# Minibinder substitutions against a Hymenobacter gliding motility-associated domain

A loop arginine, with a tryptophan as its immediate neighbour, distinguished the site on the target, a gliding motility-associated C-terminal domain-containing protein from Hymenobacter. A 94-residue minibinder was varied against this site. All structures and binding changes described here were predicted by computation, and none was observed in an experiment.

Target sequence: MGADTTACAGTDVLLRPSLPARLLPAPVTYRWSTGATTSTLRVQQAGTYSLQVITRCGVQTASRQVTFTPCLTVPNIITPDGDGYNDEFKVDGLQGAWTLCLFNRWGRKVYETVAYRNDWGRDAAPGIYYYQLSQSAAGAVYRGWLTVIR

Starting binder: MKRKVLEVLLLPVEDEKNPFYLAVVLYDDGSPVVEIGNPKQDEEVKKELLKYEKEYKKMAKKDPKALIEYLKKNGKEIFKGAKIDYYKDYYKNR

Structure prediction before any mutation:
């Protein structure tokens, strides 16, 4: 089964036995906690998944916890020069409402919004900023640095 | 109107207690920018980081390309927990 898995929300996780069937005493039967009997299981929902591997020599059971977290792509530089490109702090993967907090280079908050719309940066002073993107529903927090270059 | 960016070195130091960030920018007119940031508002750490910033500004004034190469080569050893990152224009395709 492998170790517990954290994957990007919206993707599949493939669960498989630790050993391929050819290495087990035939005949081999699989039984997942979902009711599936395939040798592998694709899951899109968080949860604990169990597999029974039934062989001539007995039954082995294993379980694995699967979790999903948002996967954001967050830039490290913007160039707000008014040309319509890279003028704002644009984050890919914002599904639902994400709170953005921005801090200056010494940690003083300079911007906050509860539903970031990829619209900050055009008038920002050049320099280093620290960001925090959070979504309470998902329990997700992204932190990092952003450099504004003019 | 504007000077163009030739090179950017970003040095994030991911430390649970004292994270910080060093940015070195070189423009096509030869001018450099050196800046350090620390999000924790710790005055003792800030004082130490300002000493580094001052030294790197002096080095950059003499030879900004040499500073960038020095930090690429030595930055991870100098700053425990450092990663070296580079200018990434994820959203500007020209």
């Amino acid at each position: 089964m492998g170790a517990d898995t954290t994957a990007c929300a919206g993707t599949d996780v493939l669960l498989r036995p630790s050993l391929p069937a050819r290495l087990l005493p035939a005949p081999v039967t699989y039984r997942w906690s979902t009711g599936a009997t395939t040798s592998t299981l694709r899951v899109q929902q968080a949860g604990t998944y169990s597999l029974q591997v039934i062989t001539r020599c007995g039954v082995q059971t294993a379980s694995r916890q699967v979790t999903f977290t948002p996967c954001l792509t967050v830039p490290n530089i913007i160039t707000p020069d008014g040309d319509g490109y890279n003028d704002e702090f644009k984050v890919d993967g914002l599904q639902g409402a994400w709170t953005l907090c921005l801090f200056n280079r010494w940690g003083r908050k300079v911007y906050e919004t509860v539903a970031y719309r990829n619209d900050w940066g055009r008038d920002a002073a050049p320099g280093i900023y620290y960001y925090q993107l959070s979504q309470s529903a998902a329990g997700a927090v992204y932190r990092g640095w952003l450099t504004v270059i003019r | 109107m504007k000077r163009k960016v030739l090179e950017v070195l970003l040095l994030p130091v991911e430390d649970e207690k004292n994270p910080f960030y060093l940015a070195v920018v070189l423009y096509d007119d030869g001018s450099p920018v050196v800046e350090i940031g620390n999000p924790k508002q710790d005055e003792e750490v800030k004082k130490e980081l300002l000493k580094y910033e001052k030294e790197y500004k002096k080095m950059a004034k003499k030879d900004p390309k040499a500073l960038i190469e020095y930090l690429k080569k030595n930055g991870k050893e100098i700053f425990k927990g450092a990663k070296i990152d580079y200018y990434k224009d994820y959203y500007k395709n020209r």

In the starting model, binder E35 and E53 formed salt bridges with that arginine, target R105, while the binder's helix rested on target W106. The binder's strands covered target I77, I128, W145 and I149. Each mutant was built from, and compared with, the best design so far.

## The second strand

F20M replaced a phenylalanine in the binder's second strand that had no consistent contact with the target. The mutant was a better predicted binder and became the best design so far. M20 only grazed target W145, while binder A23 lost contact with target I128 and binder E35 lost its packing and salt bridge with target R105. These changes did not account for the gain.

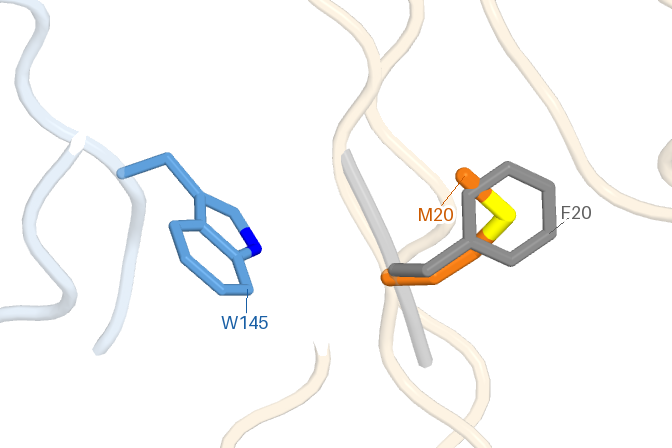
F20M near target W145, with the old side chain in gray, the new one in orange and the target in blue. The close-ups each come from a single predicted structure, whose polar contacts are dashed; the text counts only contacts that most of the models share.

## Contacts with target R105, N76 and the C-terminus

R3Y+N38L altered two binder loops: R3 had brushed target R150, and N38 had made a backbone-to-backbone hydrogen bond with target R105. This mutant was predicted to bind far worse. It could not be placed reliably on the target, so neither substitution could be singled out.

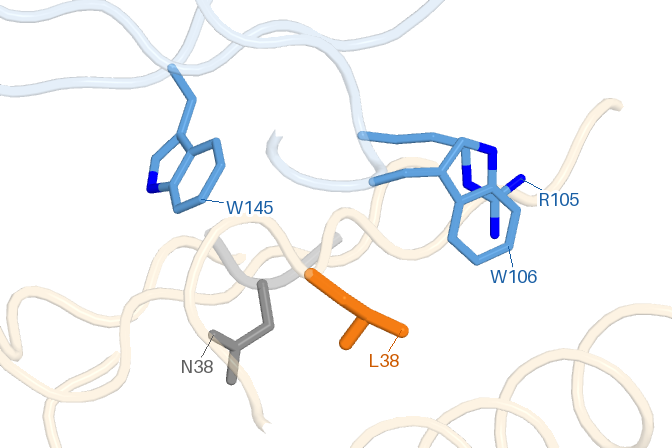
N38L with target R105, W106 and W145.

V5I+N38D gave the same asparagine a negative charge and enlarged a loop valine that had lightly touched target I149. The result was a much poorer predicted binder, again with an uncertain position on the target. Since both mutants had replaced N38, its side chain may have shaped the loop for the backbone bond, although it was never changed alone.

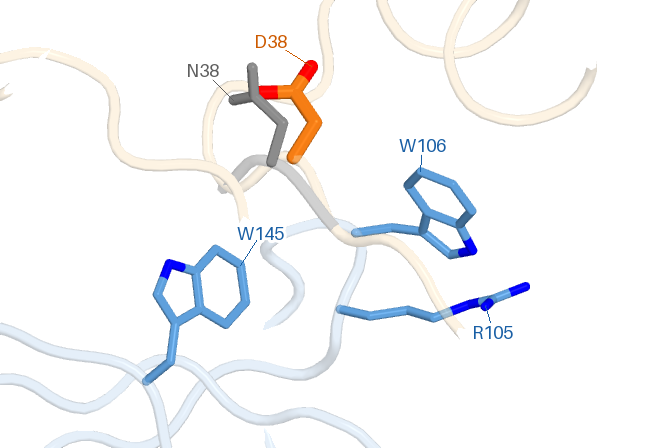
N38D with target R105, W106 and W145.

E53L+D85Q changed the helix glutamate paired with target R105 and a fourth-strand aspartate hydrogen-bonded to target N76. It was predicted to bind far worse, and no dependable binding arrangement emerged. Leucine cannot form a salt bridge, which offered a plausible cause, but the longer, neutral Q85 could also have contributed.

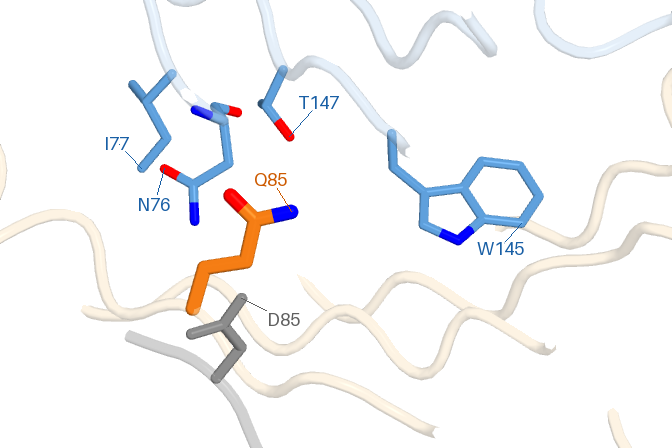
D85Q with target N76, I77, W145 and T147.

## The first strand and its following loop

P12H+E14D replaced a first-strand proline and a nearby loop glutamate, neither in sustained contact with the target. The mutant was predicted to bind better, and both substitutions were carried forward. H12 just reached target W145, while D14 made no lasting contact. Binder V8 gained packing against target I149 and binder E35 recovered its interactions with target R105, although hydrogen bonds to target N76 and I128 were lost. Removing proline, which lacks a backbone NH, may have suited the strand, but the two effects were not separated.

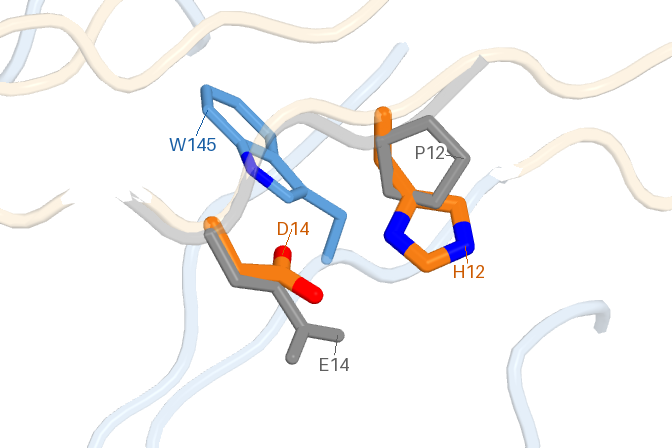
P12H+E14D near target W145.

L10Q put an amide in place of a first-strand leucine that lay against target N76 and I77. This made a poorer predicted binder. Q10 still packed against target I77 and formed hydrogen bonds with target N76 and T147. These probably did not repay the cost of removing water from a polar group in a place suited to leucine.

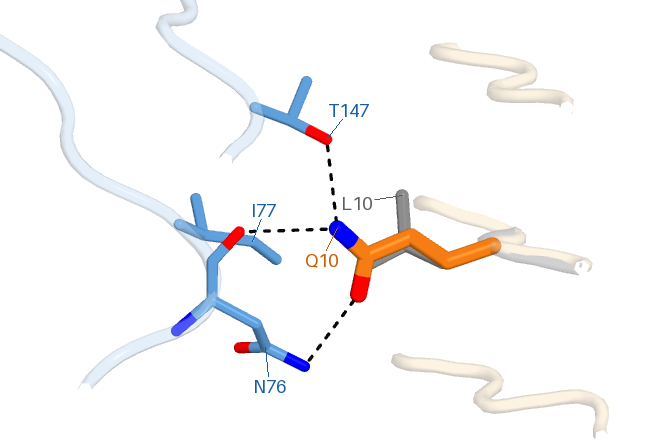
L10Q with target N76, I77 and T147.

## The target's strand surface and basic residues

Y21F+E53D removed the hydroxyl from a second-strand tyrosine, which had covered target I128 and W145 and hydrogen-bonded to target T147. It also shortened the helix partner of target R105. The pair was predicted to bind worse. F21 kept the packing without the hydrogen bond, and D53 kept the salt bridge, but binder K57 now lay close to the like charge of target R105. An unpaid loss of the hydroxyl or a less favourable charge arrangement could have been responsible.

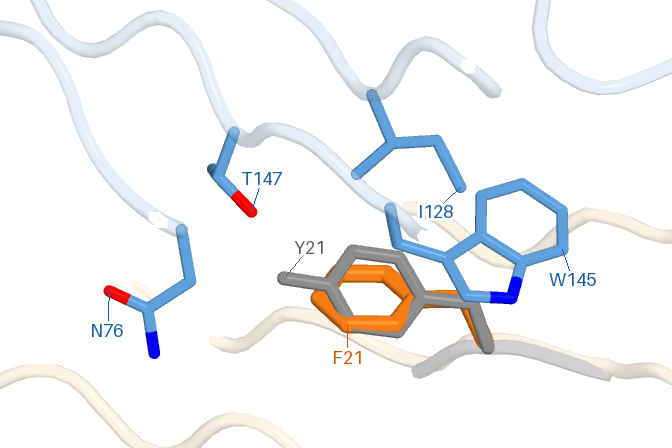
Y21F with target N76, I128, W145 and T147.

E53R alone reversed the charge of the glutamate paired with target R105, and gave a far poorer predicted binder. R53 sat close to that arginine, and binder E35 stopped packing against it. Repulsion in place of attraction was the likely cause, which new contacts with target T79 and D81 did not offset.

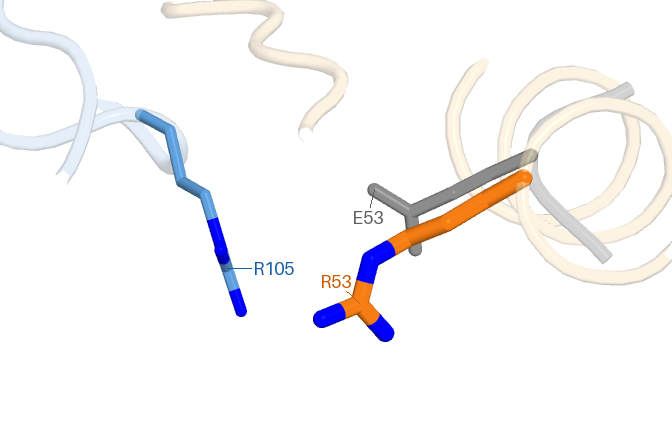
E53R with target R105.

K2R exchanged one basic residue for another in the binder's N-terminal loop, where lysine had rested on target R150. The mutant was predicted to bind about as well and was not retained. R2 packed against target D81 but lay near the positive target R150, so attraction and repulsion may have balanced.

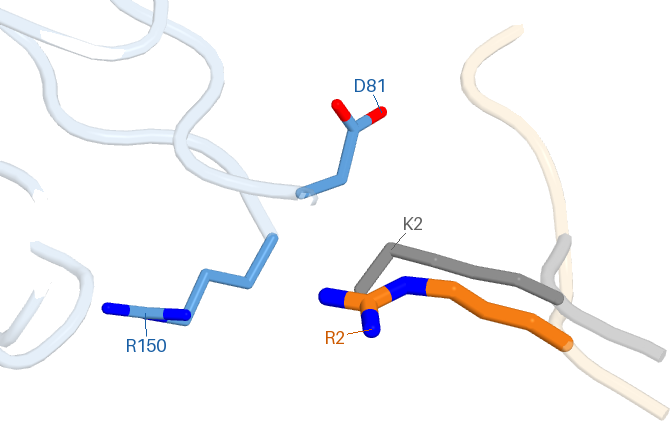
K2R with target D81 and R150.

In E35Q+Y90F, the third-strand glutamate had paired with target R105 and touched target G127 and I128. The loop tyrosine had contacted target I77 and hydrogen-bonded to target N86. Predicted binding was essentially unchanged, and the pair was set aside. Q35 packed against target I128 and hydrogen-bonded to its backbone, while F90 lay against target I77 and T79. These contacts may have compensated for the lost salt bridge and hydroxyl.

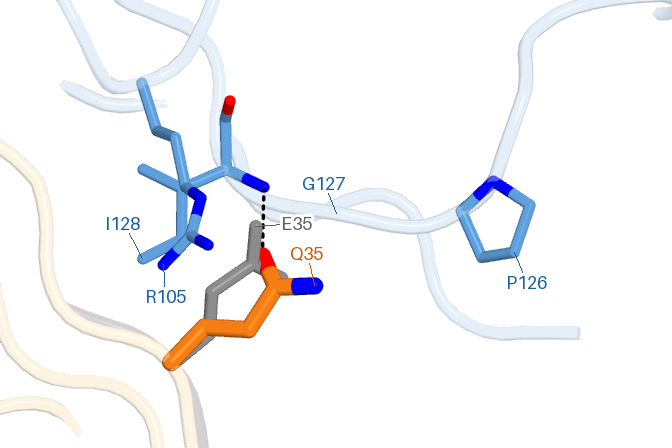
E35Q with target R105, P126, G127 and I128.

## Around the target's tryptophans

Q41V replaced a loop glutamine that had touched target G107 and hydrogen-bonded to its backbone. The mutant was neither a better nor a poorer predicted binder, so Q41 stayed. Valine packed against target W106 instead, apparently an even trade of polar for nonpolar contact.

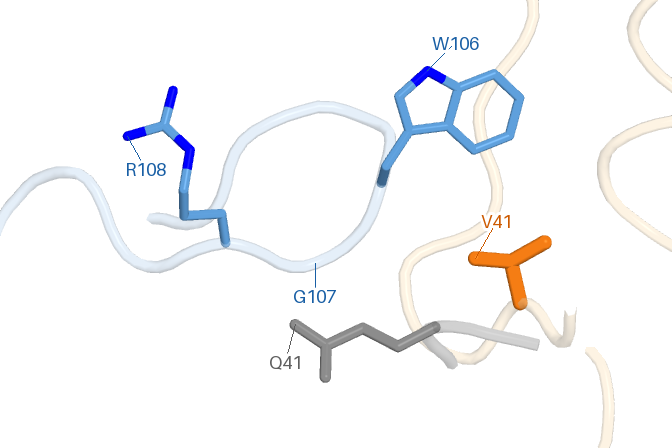
Q41V with target W106, G107 and R108.

L50I moved the branch point of a helix side chain resting on target W106. It made little difference to predicted binding and was not kept. I50 met the same indole ring, suggesting that either aliphatic shape sufficed.

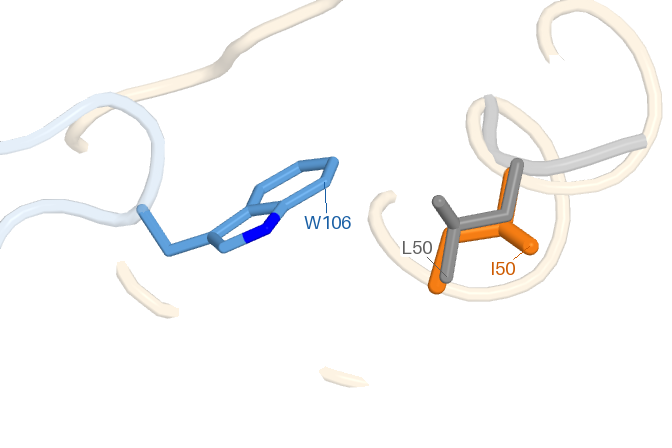
L50I with target W106.

Y21A removed the ring and hydroxyl that had contacted target I128, W145 and T147. This mutant was a better predicted binder and became the best design so far. A21 retained contact with target W145, and the neighbouring first strand engaged more closely: binder L10 reached target T147, binder H12 packed against target W145, and binder V13 formed a backbone hydrogen bond with that tryptophan. The aromatic ring had probably hindered this approach, a hindrance that phenylalanine would not have relieved.

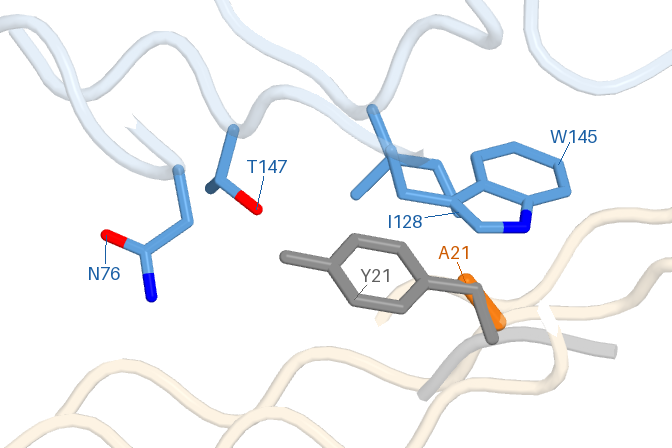
Y21A with target N76, I128, W145 and T147.

L49M placed a more flexible side chain at another helix position touching target W106. The mutant was predicted to bind much as before, and leucine was retained. M49 preserved the contact, consistent with a tolerant nonpolar patch, although binder Y27 no longer packed against target I149.

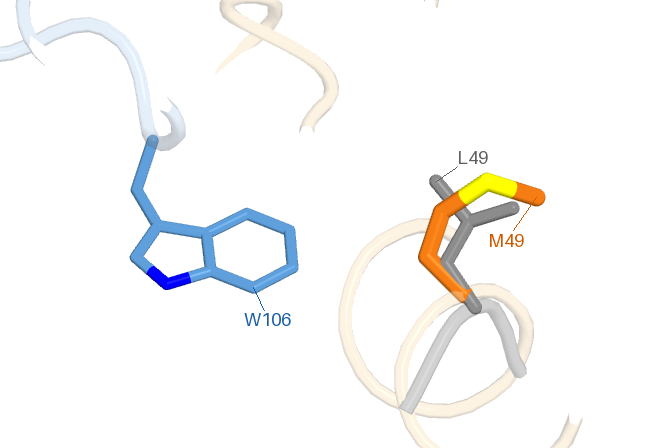
L49M with target W106.

D15E+A21L lengthened a loop aspartate that had skimmed target Y130 and enlarged the alanine beside target W145. The result was a comparable predicted binder, which was not carried forward. E15 had no persistent contact. L21 packed against target I128 and W145, but the first-strand contacts gained with alanine disappeared. Leucine's own packing may have made up for them, so small size was not clearly required.

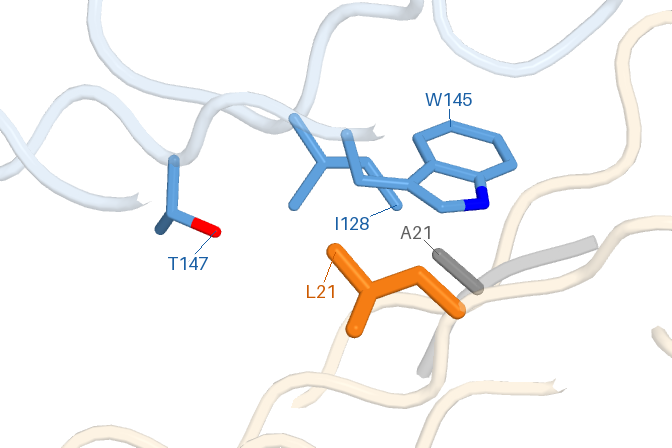
A21L with target I128, W145 and T147.

V13M changed the first-strand valine whose backbone was hydrogen-bonded to target W145. Predicted binding stayed about level, and valine remained. M13 made the same bond, as expected of a contact that did not involve the side chain.

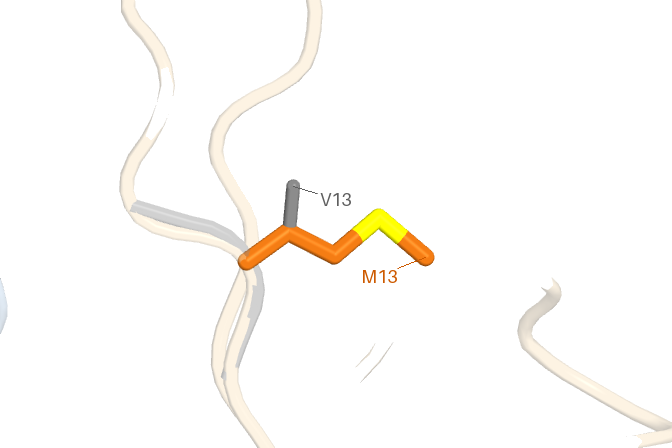
V13M, with no target residue close enough to be drawn.

## The interface as a whole

The best design overall carried P12H+E14D+F20M+Y21A. It was predicted to bind far better than the starting design, with a confidently modelled interface.

Final binder: MKRKVLEVLLLHVDDEKNPMALAVVLYDDGSPVVEIGNPKQDEEVKKELLKYEKEYKKMAKKDPKALIEYLKKNGKEIFKGAKIDYYKDYYKNR

In this model, the backbones of binder V13 and M20 hydrogen-bonded to target W145, and that of binder D14 to target Y130. Binder E16 formed a salt bridge with target R143.

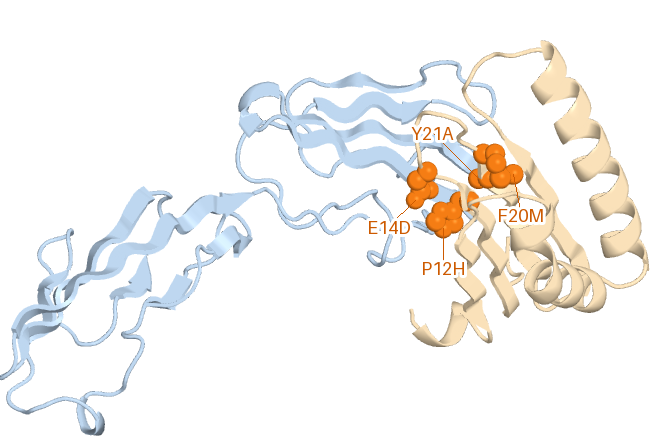
The final complex, with the target in pale blue, the binder in pale orange and side chains differing from the start as orange spheres.

Around target R105, the predictions favoured an acid at binder position 53, preferably glutamate, and the original N38. The charge on binder E35 appeared less important. Target W106 accepted varied nonpolar side chains from binder positions 41, 49 and 50. Beside target I77, leucine was preferred to glutamine at binder position 10, while binder V8, V25 and Y27 covered target I149 and binder D85 hydrogen-bonded to target N76, with none of these four changed alone.

Near target W145, the predictions favoured methionine at binder position 20, the H12 and D14 pair, and an aliphatic residue at position 21, with alanine leaving room for backbone contact. They argued against an aromatic ring at 21, burying a polar group at 10 and, most clearly, a positive charge at 53 facing target R105.